Engineer: The target is the Dps DNA-binding ferritin-like protein from an uncultured Caudovirales phage.

Target sequence: MTTVEALQQIFRDNFVAYFRSHVAHVNIVGRNFASDHKLLQKTYEDLQSQIDTLGELLRTLKEYMPCDIQEVLTLSHLETDAIEGTSTELIELVTEDLEHLVAEHRELIGIAEEEGEQQIANYAQDRVLALEKHIWMQRATLEE

Starting nanobody, numbered sequentially along the chain: EVQLVESGGGLVQAGGSLRLSCVASGIDIEDDALAWYRQPPGNERDWVATINDGNTKYADSVKGRFTVSRDNAKNTLYLQMNSLEPEDTATYYCWDYDDDIWGQGTLVTVSS

The two are predicted to dock like this:
């Protein structure tokens, strides 16, 4: 797997995770609505902002941003079926998406370092920290 | 020289099963993103299933009934289709995303 291929896959999965977290944020209900709504807002805003960053990183490598929405959806590792359920189920699904993104960014660190793309390895390291903070907050919310 | 060849289509009664094969030649499909698509008579080509980086994903209409798999030793992609419905009638194509190559298709007809 090349740095370009890893970035393309992360773009697809970040885009799907953004949509799923945004839907969860809007649709969540329950006794903890105000805190859950805000928690998911911070998540989807972070993922949304990465769409441009990932696309521009591909441009710096002389590649184009993935431009076929159907291919983004079909090649994503994440489920693209309806995201619905209880507040606990929604947060769990979003958390699982974030855990997948962490794994992909960790793999990108190694790939990018081997190919001499240190700027991209640094980006991926920063994303692991940001994503792990979201995961920690969400996992703590799911626990007592 | 590089091609994907589907086989295993045919006529089957509703509720039946078929296994489609897609044999690659001239390329190695190991680690490629691979997909099945289908084209119902008179309609557009629709996505069915993907296998990518060991992850499998399915269209809602086939989830739980169809299983995509790969045999790297045989350089072959499979689609196991169970509980077939008349709506599954279509020409089925395999696609290699990495090489942007399509097979010629195999016809599946599901009778009521």
């Amino acid at each position: 797997m090349t740095t370009v291929e890893a970035l393309q896959q992360i773009f697809r999965d970040n885009f799907v995770a953004y949509f799923r977290s945004h839907v969860a944020h809007v649709n969540i209900v329950g006794r903890n609505f105000a805190s859950d709504h805000k928690l998911l807002q911070k998540t989807y805003e972070d993922l949304q902002s990465q769409i441009d960053t990932l696309g521009e990183l591909l441009r710096t490598l002389k590649e184009y941003m993935p431009c076929d929405i159907q291919e983004v959806l079909t090649l994503s590792h994440l489920e693209t079926d309806a995201i619905e359920g209880t507040s606990t189920e929604l947060i769990e699904l979003v958390t699982e998406d974030l855990e997948h993104l962490v794994a992909e960014h960790r793999e990108l660190i190694g790939i990018a370092e081997e190919e001499g793309e240190q700027q991209i390895a640094n980006y991926a390291q920063d994303r692991v920290l940001a994503l792990e903070k979201h995961i920690w907050m969400q996992r703590a919310t799911l626990e007592e | 020289e590089v091609q994907l060849v589907e086989s295993g289509g045919g006529l089957v009664q509703a509720g039946g099963s078929l296994r489609l094969s897609c044999v690659a030649s001239g390329i190695d499909i190991e680690d490629d993103a691979l997909a099945w698509y289908r084209q119902p008579p008179g309609n557009e080509r629709d996505w069915v299933a993907t296998i990518n980086d060991g992850n499998t994903k399915y269209a809602d209409s086939v989830k739980g009934r169809f299983t995509v798999s790969r045999d790297n030793a045989k350089n072959t992609l499979y689609l196991q289709m169970n509980s077939l419905e008349p709506e599954d009638t279509a020409t089925y194509y395999c696609w290699d995303y990495d090489d942007d190559i399509w097979g010629q298709g195999t016809l599946v007809t599901v009778s009521s």

Analyst: All structures and binding changes here are computed predictions, with nothing measured in the lab.

Engineer: The first mutant is N55Y/K57E, in the binder's CDR2. N55 rests against target H77, while K57 touches target T74 and hydrogen-bonds to the backbone of L73, S76 and L78. Where does it land relative to the starting design?

Analyst: Far below it in the predictions, with no reliable pose. Glutamate cannot donate hydrogen bonds to backbone carbonyls as lysine does, and it brings negative charge near target E79. That is a plausible cause, though the bulky tyrosine could also contribute.

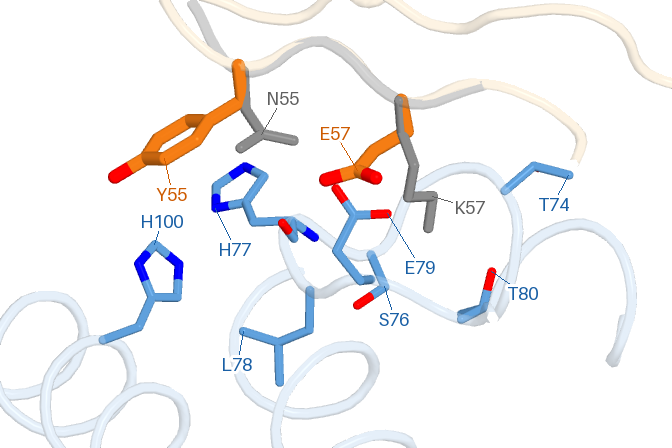
N55Y/K57E laid onto the earlier pose near target T74, S76, H77, L78 and E79, with old side chains gray, new ones orange and target residues blue. The close-ups each come from a single predicted structure, whose polar contacts are dashed; the text counts only contacts that most of the models share.

Engineer: Binder T50, also in CDR2, hydrogen-bonds to the backbone of target T74. Does T50S make the association less stable?

Analyst: Yes, it is predicted to be much less stable, and the binder's placement is uncertain. Serine keeps the hydroxyl but lacks the methyl group, which suggests that shape matters here.

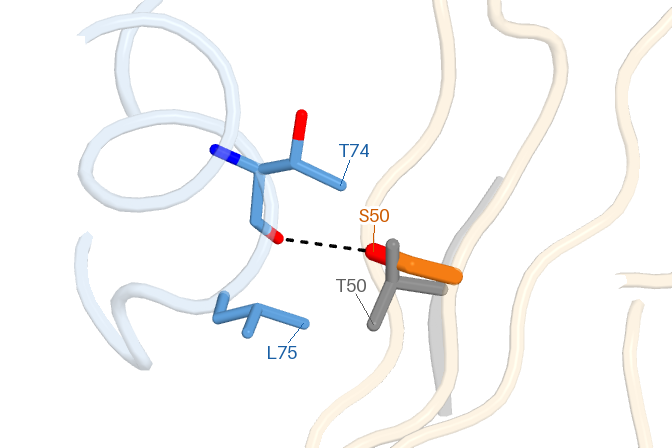
T50S beside target T74 and L75.

Engineer: In the binder's CDR3, Y97 hydrogen-bonds to target R12 and lies against E71 and L75. Would Y97V be expected to raise or lower binding?

Analyst: Lower it, most likely. No dependable pose emerges, but valine is probably too short to cover the surface that the ring does.

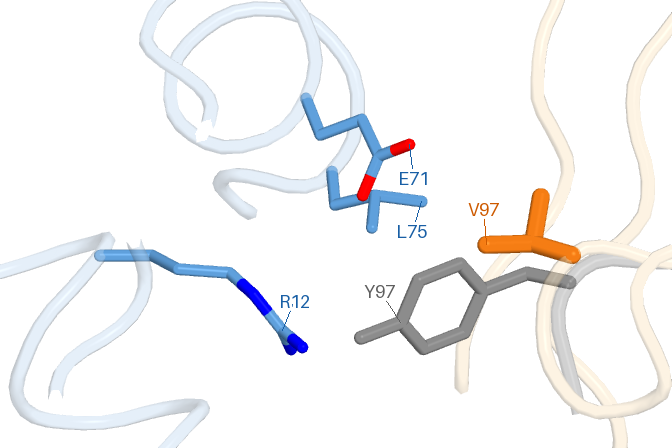
Y97V with target R12, E71 and L75.

Engineer: Consider Y97M, replacing that same tyrosine against target R12, E71 and L75. Does it raise, lower or preserve binding?

Analyst: It lowers predicted binding, again without a clear pose. Methionine is longer than valine, yet a flexible chain may be a poor substitute for a flat ring.

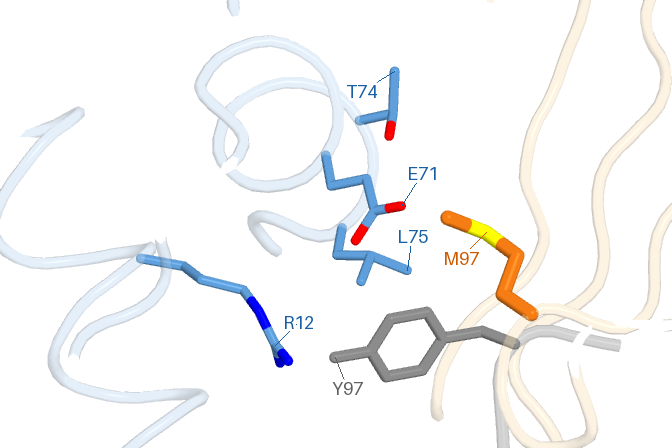
Y97M with target R12, E71, T74 and L75.

Engineer: Binder N52 hydrogen-bonds to target Q9 and the L75 backbone, and both it and N55 touch target H77. Is N52I/N55L bad news for binding?

Analyst: Yes, predicted binding suffers badly, and the model cannot place the binder with confidence. Neither new side chain can form hydrogen bonds. Losing those of N52 may explain it, but the two changes cannot be separated.

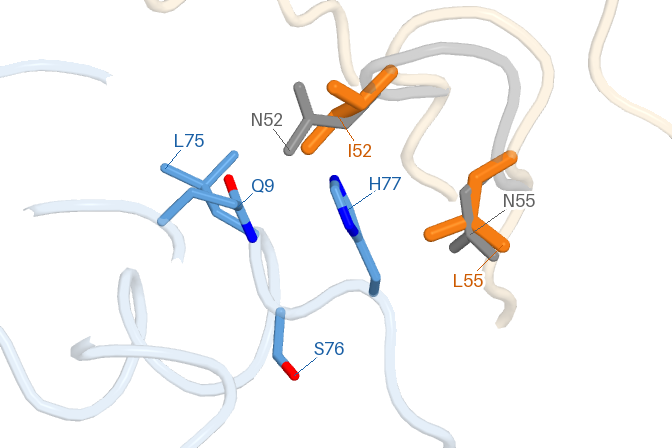
N52I/N55L laid onto the earlier pose near target Q9, L75, S76 and H77.

Engineer: Y97R replaces the binder ring that meets target R12, E71 and L75. Where does this mutant land?

Analyst: Far below the starting design in the predictions, with its pose unresolved. Arginine might pair with target E71, but it gives up the ring and puts positive charge near target R12, where repulsion is plausible.

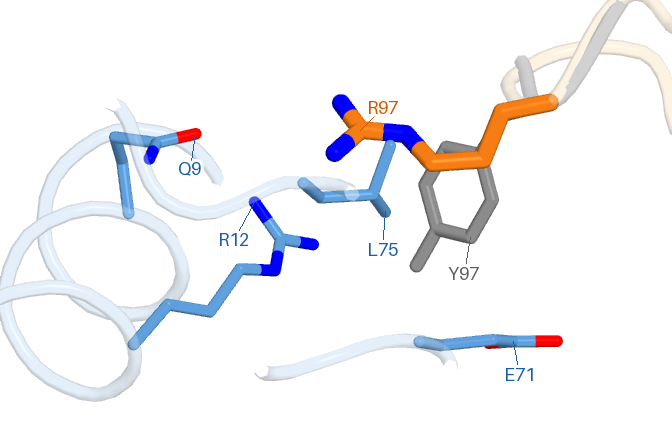
Y97R laid onto the earlier pose near target Q9, R12, E71 and L75.

Engineer: Binder D53, in CDR2, touches target H77 and hydrogen-bonds to it. Does D53S make the association less stable?

Analyst: Yes, much less, according to the model, which finds no trustworthy pose. Serine is polar but may be too short to engage the histidine.

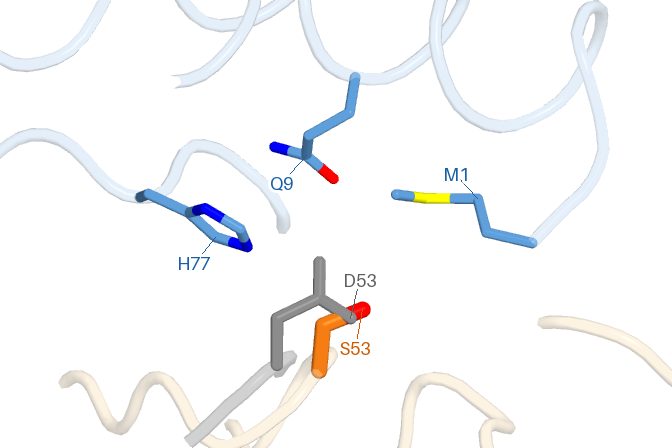
D53S with target M1, Q9 and H77.

Engineer: T50V changes the binder threonine that hydrogen-bonds to the target's T74 backbone. Would you expect it to raise or lower binding?

Analyst: Raise it, most likely, and this becomes the working design. V50 sits against target T74, while binder K57 gains a hydrogen bond to the T74 backbone and contact with target E79. Valine keeps threonine's branched shape without its hydroxyl. Taken with the serine result, that suggests fit matters more here than the hydrogen bond.

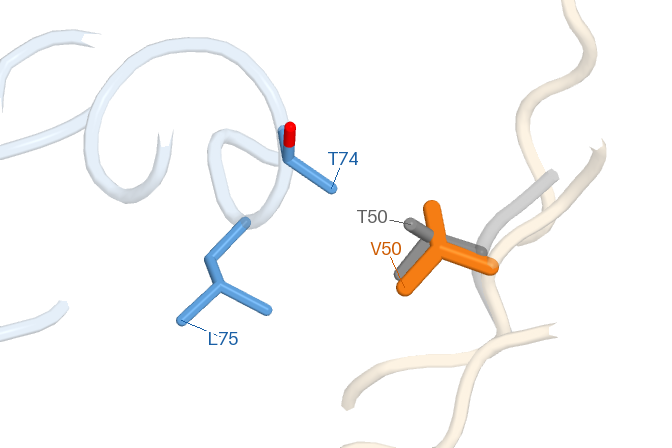
T50V beside target T74 and L75.

Engineer: Consider V50I/D53P, where binder V50 touches target T74 and D53 bonds to target H77. What happens to binding?

Analyst: It is predicted to fall far below the working design, with no convincing pose. Isoleucine may crowd T74, while proline removes the bond to H77 and constrains the loop. Either could be responsible.

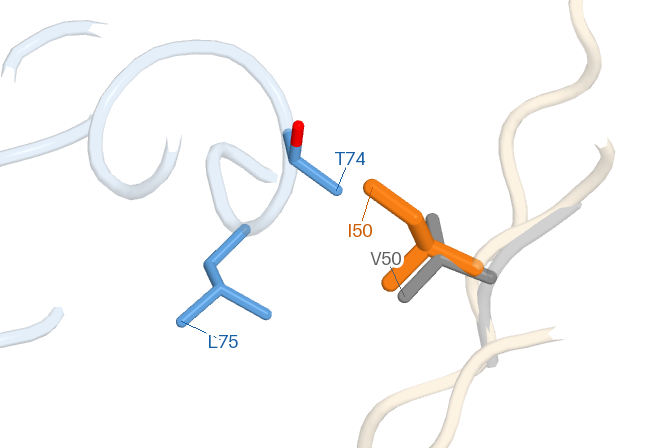
V50I laid onto the earlier pose beside target T74 and L75.

Engineer: Is V50L alone, replacing the binder valine against target T74, bad news for binding?

Analyst: Yes, computed binding drops sharply and the pose is uncertain. Leucine is larger and branches farther from the backbone, so it probably fits poorly where valine sits.

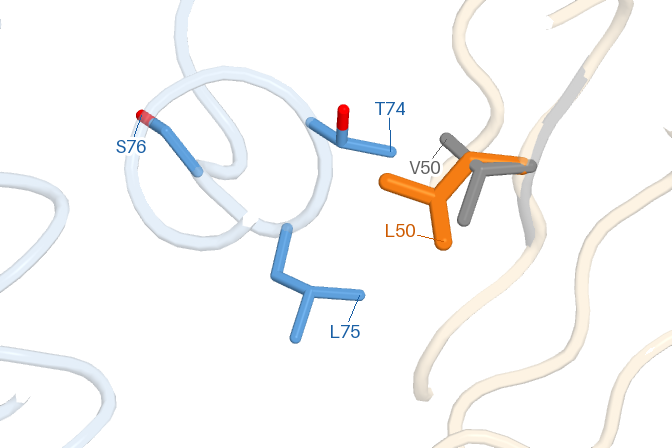
V50L laid onto the earlier pose near target T74, L75 and S76.

Engineer: Next is N52Y/Y97R. Binder N52 bonds to target Q9 and the L75 backbone, and Y97 meets target R12, E71 and L75. Where does it land?

Analyst: Far below the working design in predicted binding, and without a reliable placement. Y97R already fares badly alone, so this says little about tyrosine at 52, except that it brings no rescue.

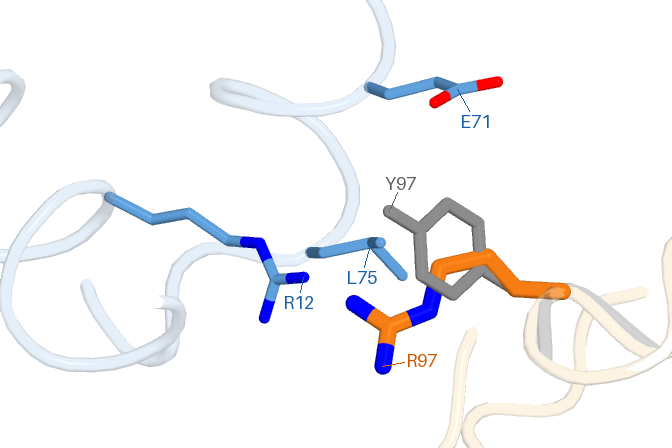
Y97R laid onto the earlier pose near target R12, E71 and L75.

Engineer: V50A/Y97F alters the binder valine on target T74 and the tyrosine that bonds to target R12 and touches E71 and L75. Does it make the association less stable?

Analyst: Yes, the modelled association weakens. A50 only grazes T74, and binder K57 loses its bond to the T74 backbone. F97 still lies against E71 and L75 but cannot bond to R12. Alanine may leave a gap, though either change could account for the drop.

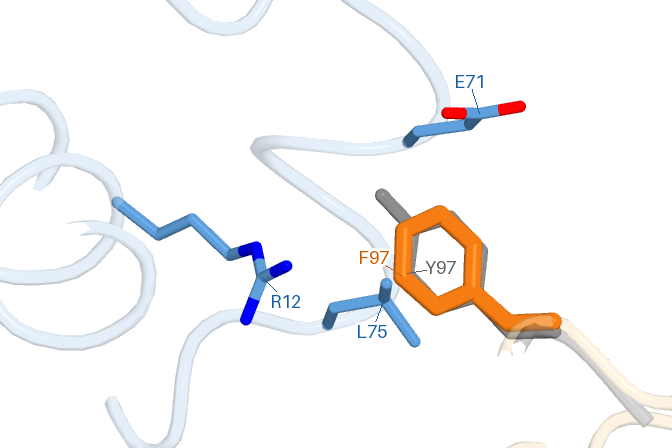
Y97F with target R12, E71 and L75.

Engineer: Would D53G, removing the binder side chain that bonds to target H77, be expected to raise or lower binding?

Analyst: Lower it, most likely by a lot, and no clear pose remains. Glycine has no side chain to offer H77 and may also loosen the loop.

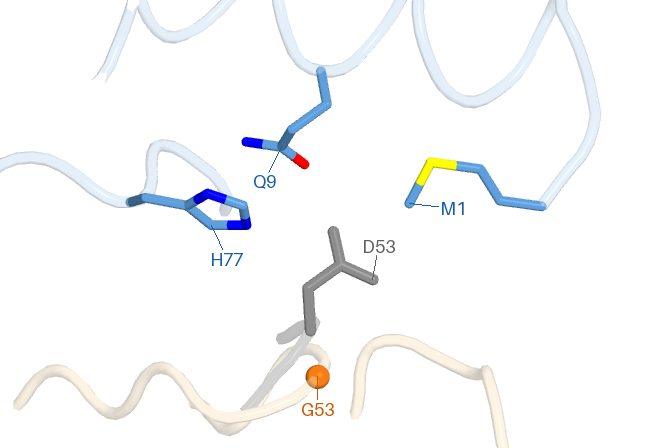
D53G laid onto the earlier pose near target M1, Q9 and H77.

Engineer: Consider D53I, at that same contact with target H77. Does it raise, lower or preserve binding?

Analyst: It greatly lowers predicted binding, leaving the placement in doubt. Isoleucine has bulk but no polar group, so filling space beside the histidine seems insufficient.

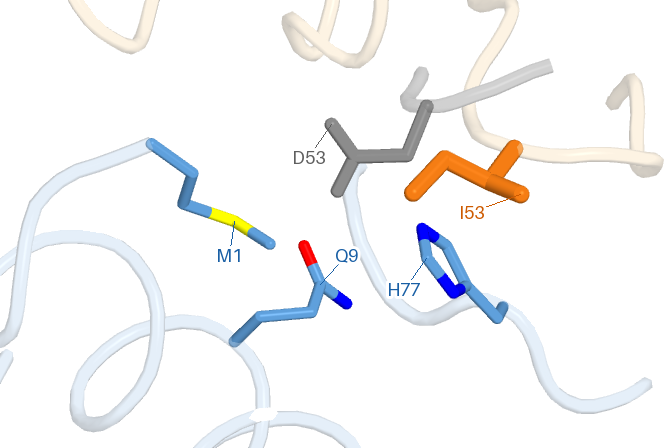
D53I with target M1, Q9 and H77.

Engineer: D53Q/Y97F changes the binder aspartate bonded to target H77 and the tyrosine at target R12, E71 and L75. Is that bad news for binding?

Analyst: No, predicted binding rises, and both changes join V50 in the working design. Q53 keeps the contact and hydrogen bond with H77 and also reaches target M1 and Q9. F97 loses the R12 bond but lies against target E71, T74 and L75. Glutamine's polar tip and longer reach may help, though neither change is isolated. The tyrosine hydroxyl appears dispensable in this combination.

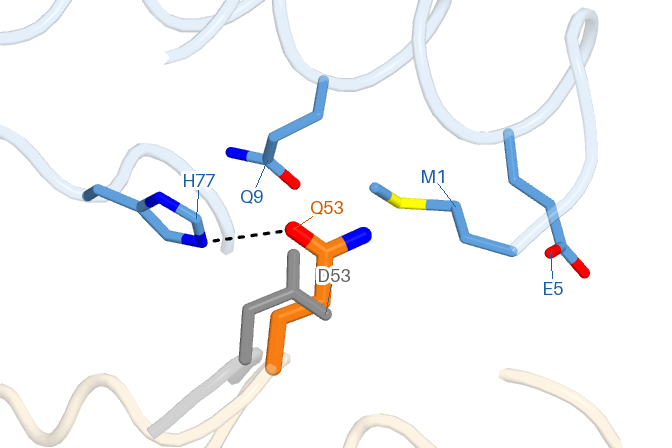
D53Q with target M1, E5, Q9 and H77.

Engineer: Binder W95, in CDR3, touches target E71 in the starting design but has no consistent target contact in the working design. Where does W95F land?

Analyst: Above the working design in the predictions, so it is kept. F95 has no consistent target contact either, so the contacts do not explain the gain.

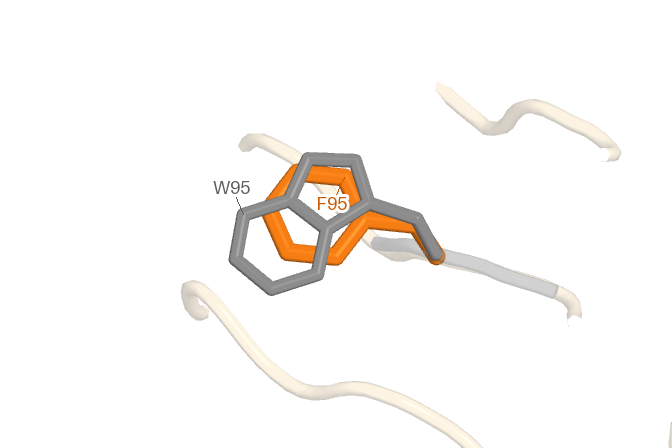
W95F, with no target residue close enough to be drawn.

Engineer: Which design is best overall?

Analyst: The one carrying T50V/D53Q/W95F/Y97F. It is predicted to bind far better than the start, with moderate confidence in the modelled interface.

Final sequence: EVQLVESGGGLVQAGGSLRLSCVASGIDIEDDALAWYRQPPGNERDWVAVINQGNTKYADSVKGRFTVSRDNAKNTLYLQMNSLEPEDTATYYCFDFDDDIWGQGTLVTVSS

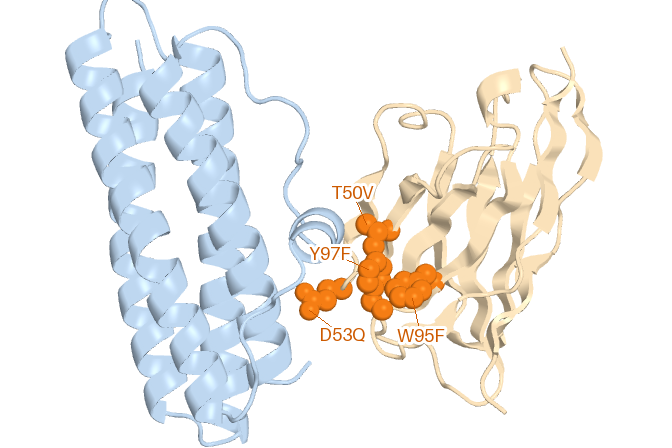
The whole final complex, with the target pale blue, the binder pale orange and side chains that differ from the start as orange spheres.

Engineer: What does this target want from a binder?

Analyst: The predictions favor a close fit along target E71 to E79, with polar groups meeting its backbone. Target T74 is met by binder W47 and by position 50, where compact, branched valine does best. Binder K57 bonds to the backbone of target L73, T74, S76 and L78, while N52 bonds to target Q9 and the L75 backbone and, through its own backbone, to H77. Both look worth keeping, although they are only ever changed in pairs with other positions.

At binder 53, the predictions favor a polar side chain long enough to engage target H77. Glutamine also reaches target M1 and Q9, though its bond to H77 is not seen in the final model. At binder 97 they favor an aromatic ring over target E71 and L75, and at 95 phenylalanine, for unclear reasons. Binder N55 also rests on target H77, and K63 forms a salt bridge with target E79. Binder D60 and D98 remain near like charges on target D81 and E5, and no mutant tests whether that matters.

The predictions argue against serine or leucine at binder 50, glycine, serine or isoleucine at 53, and valine, methionine or especially arginine at 97.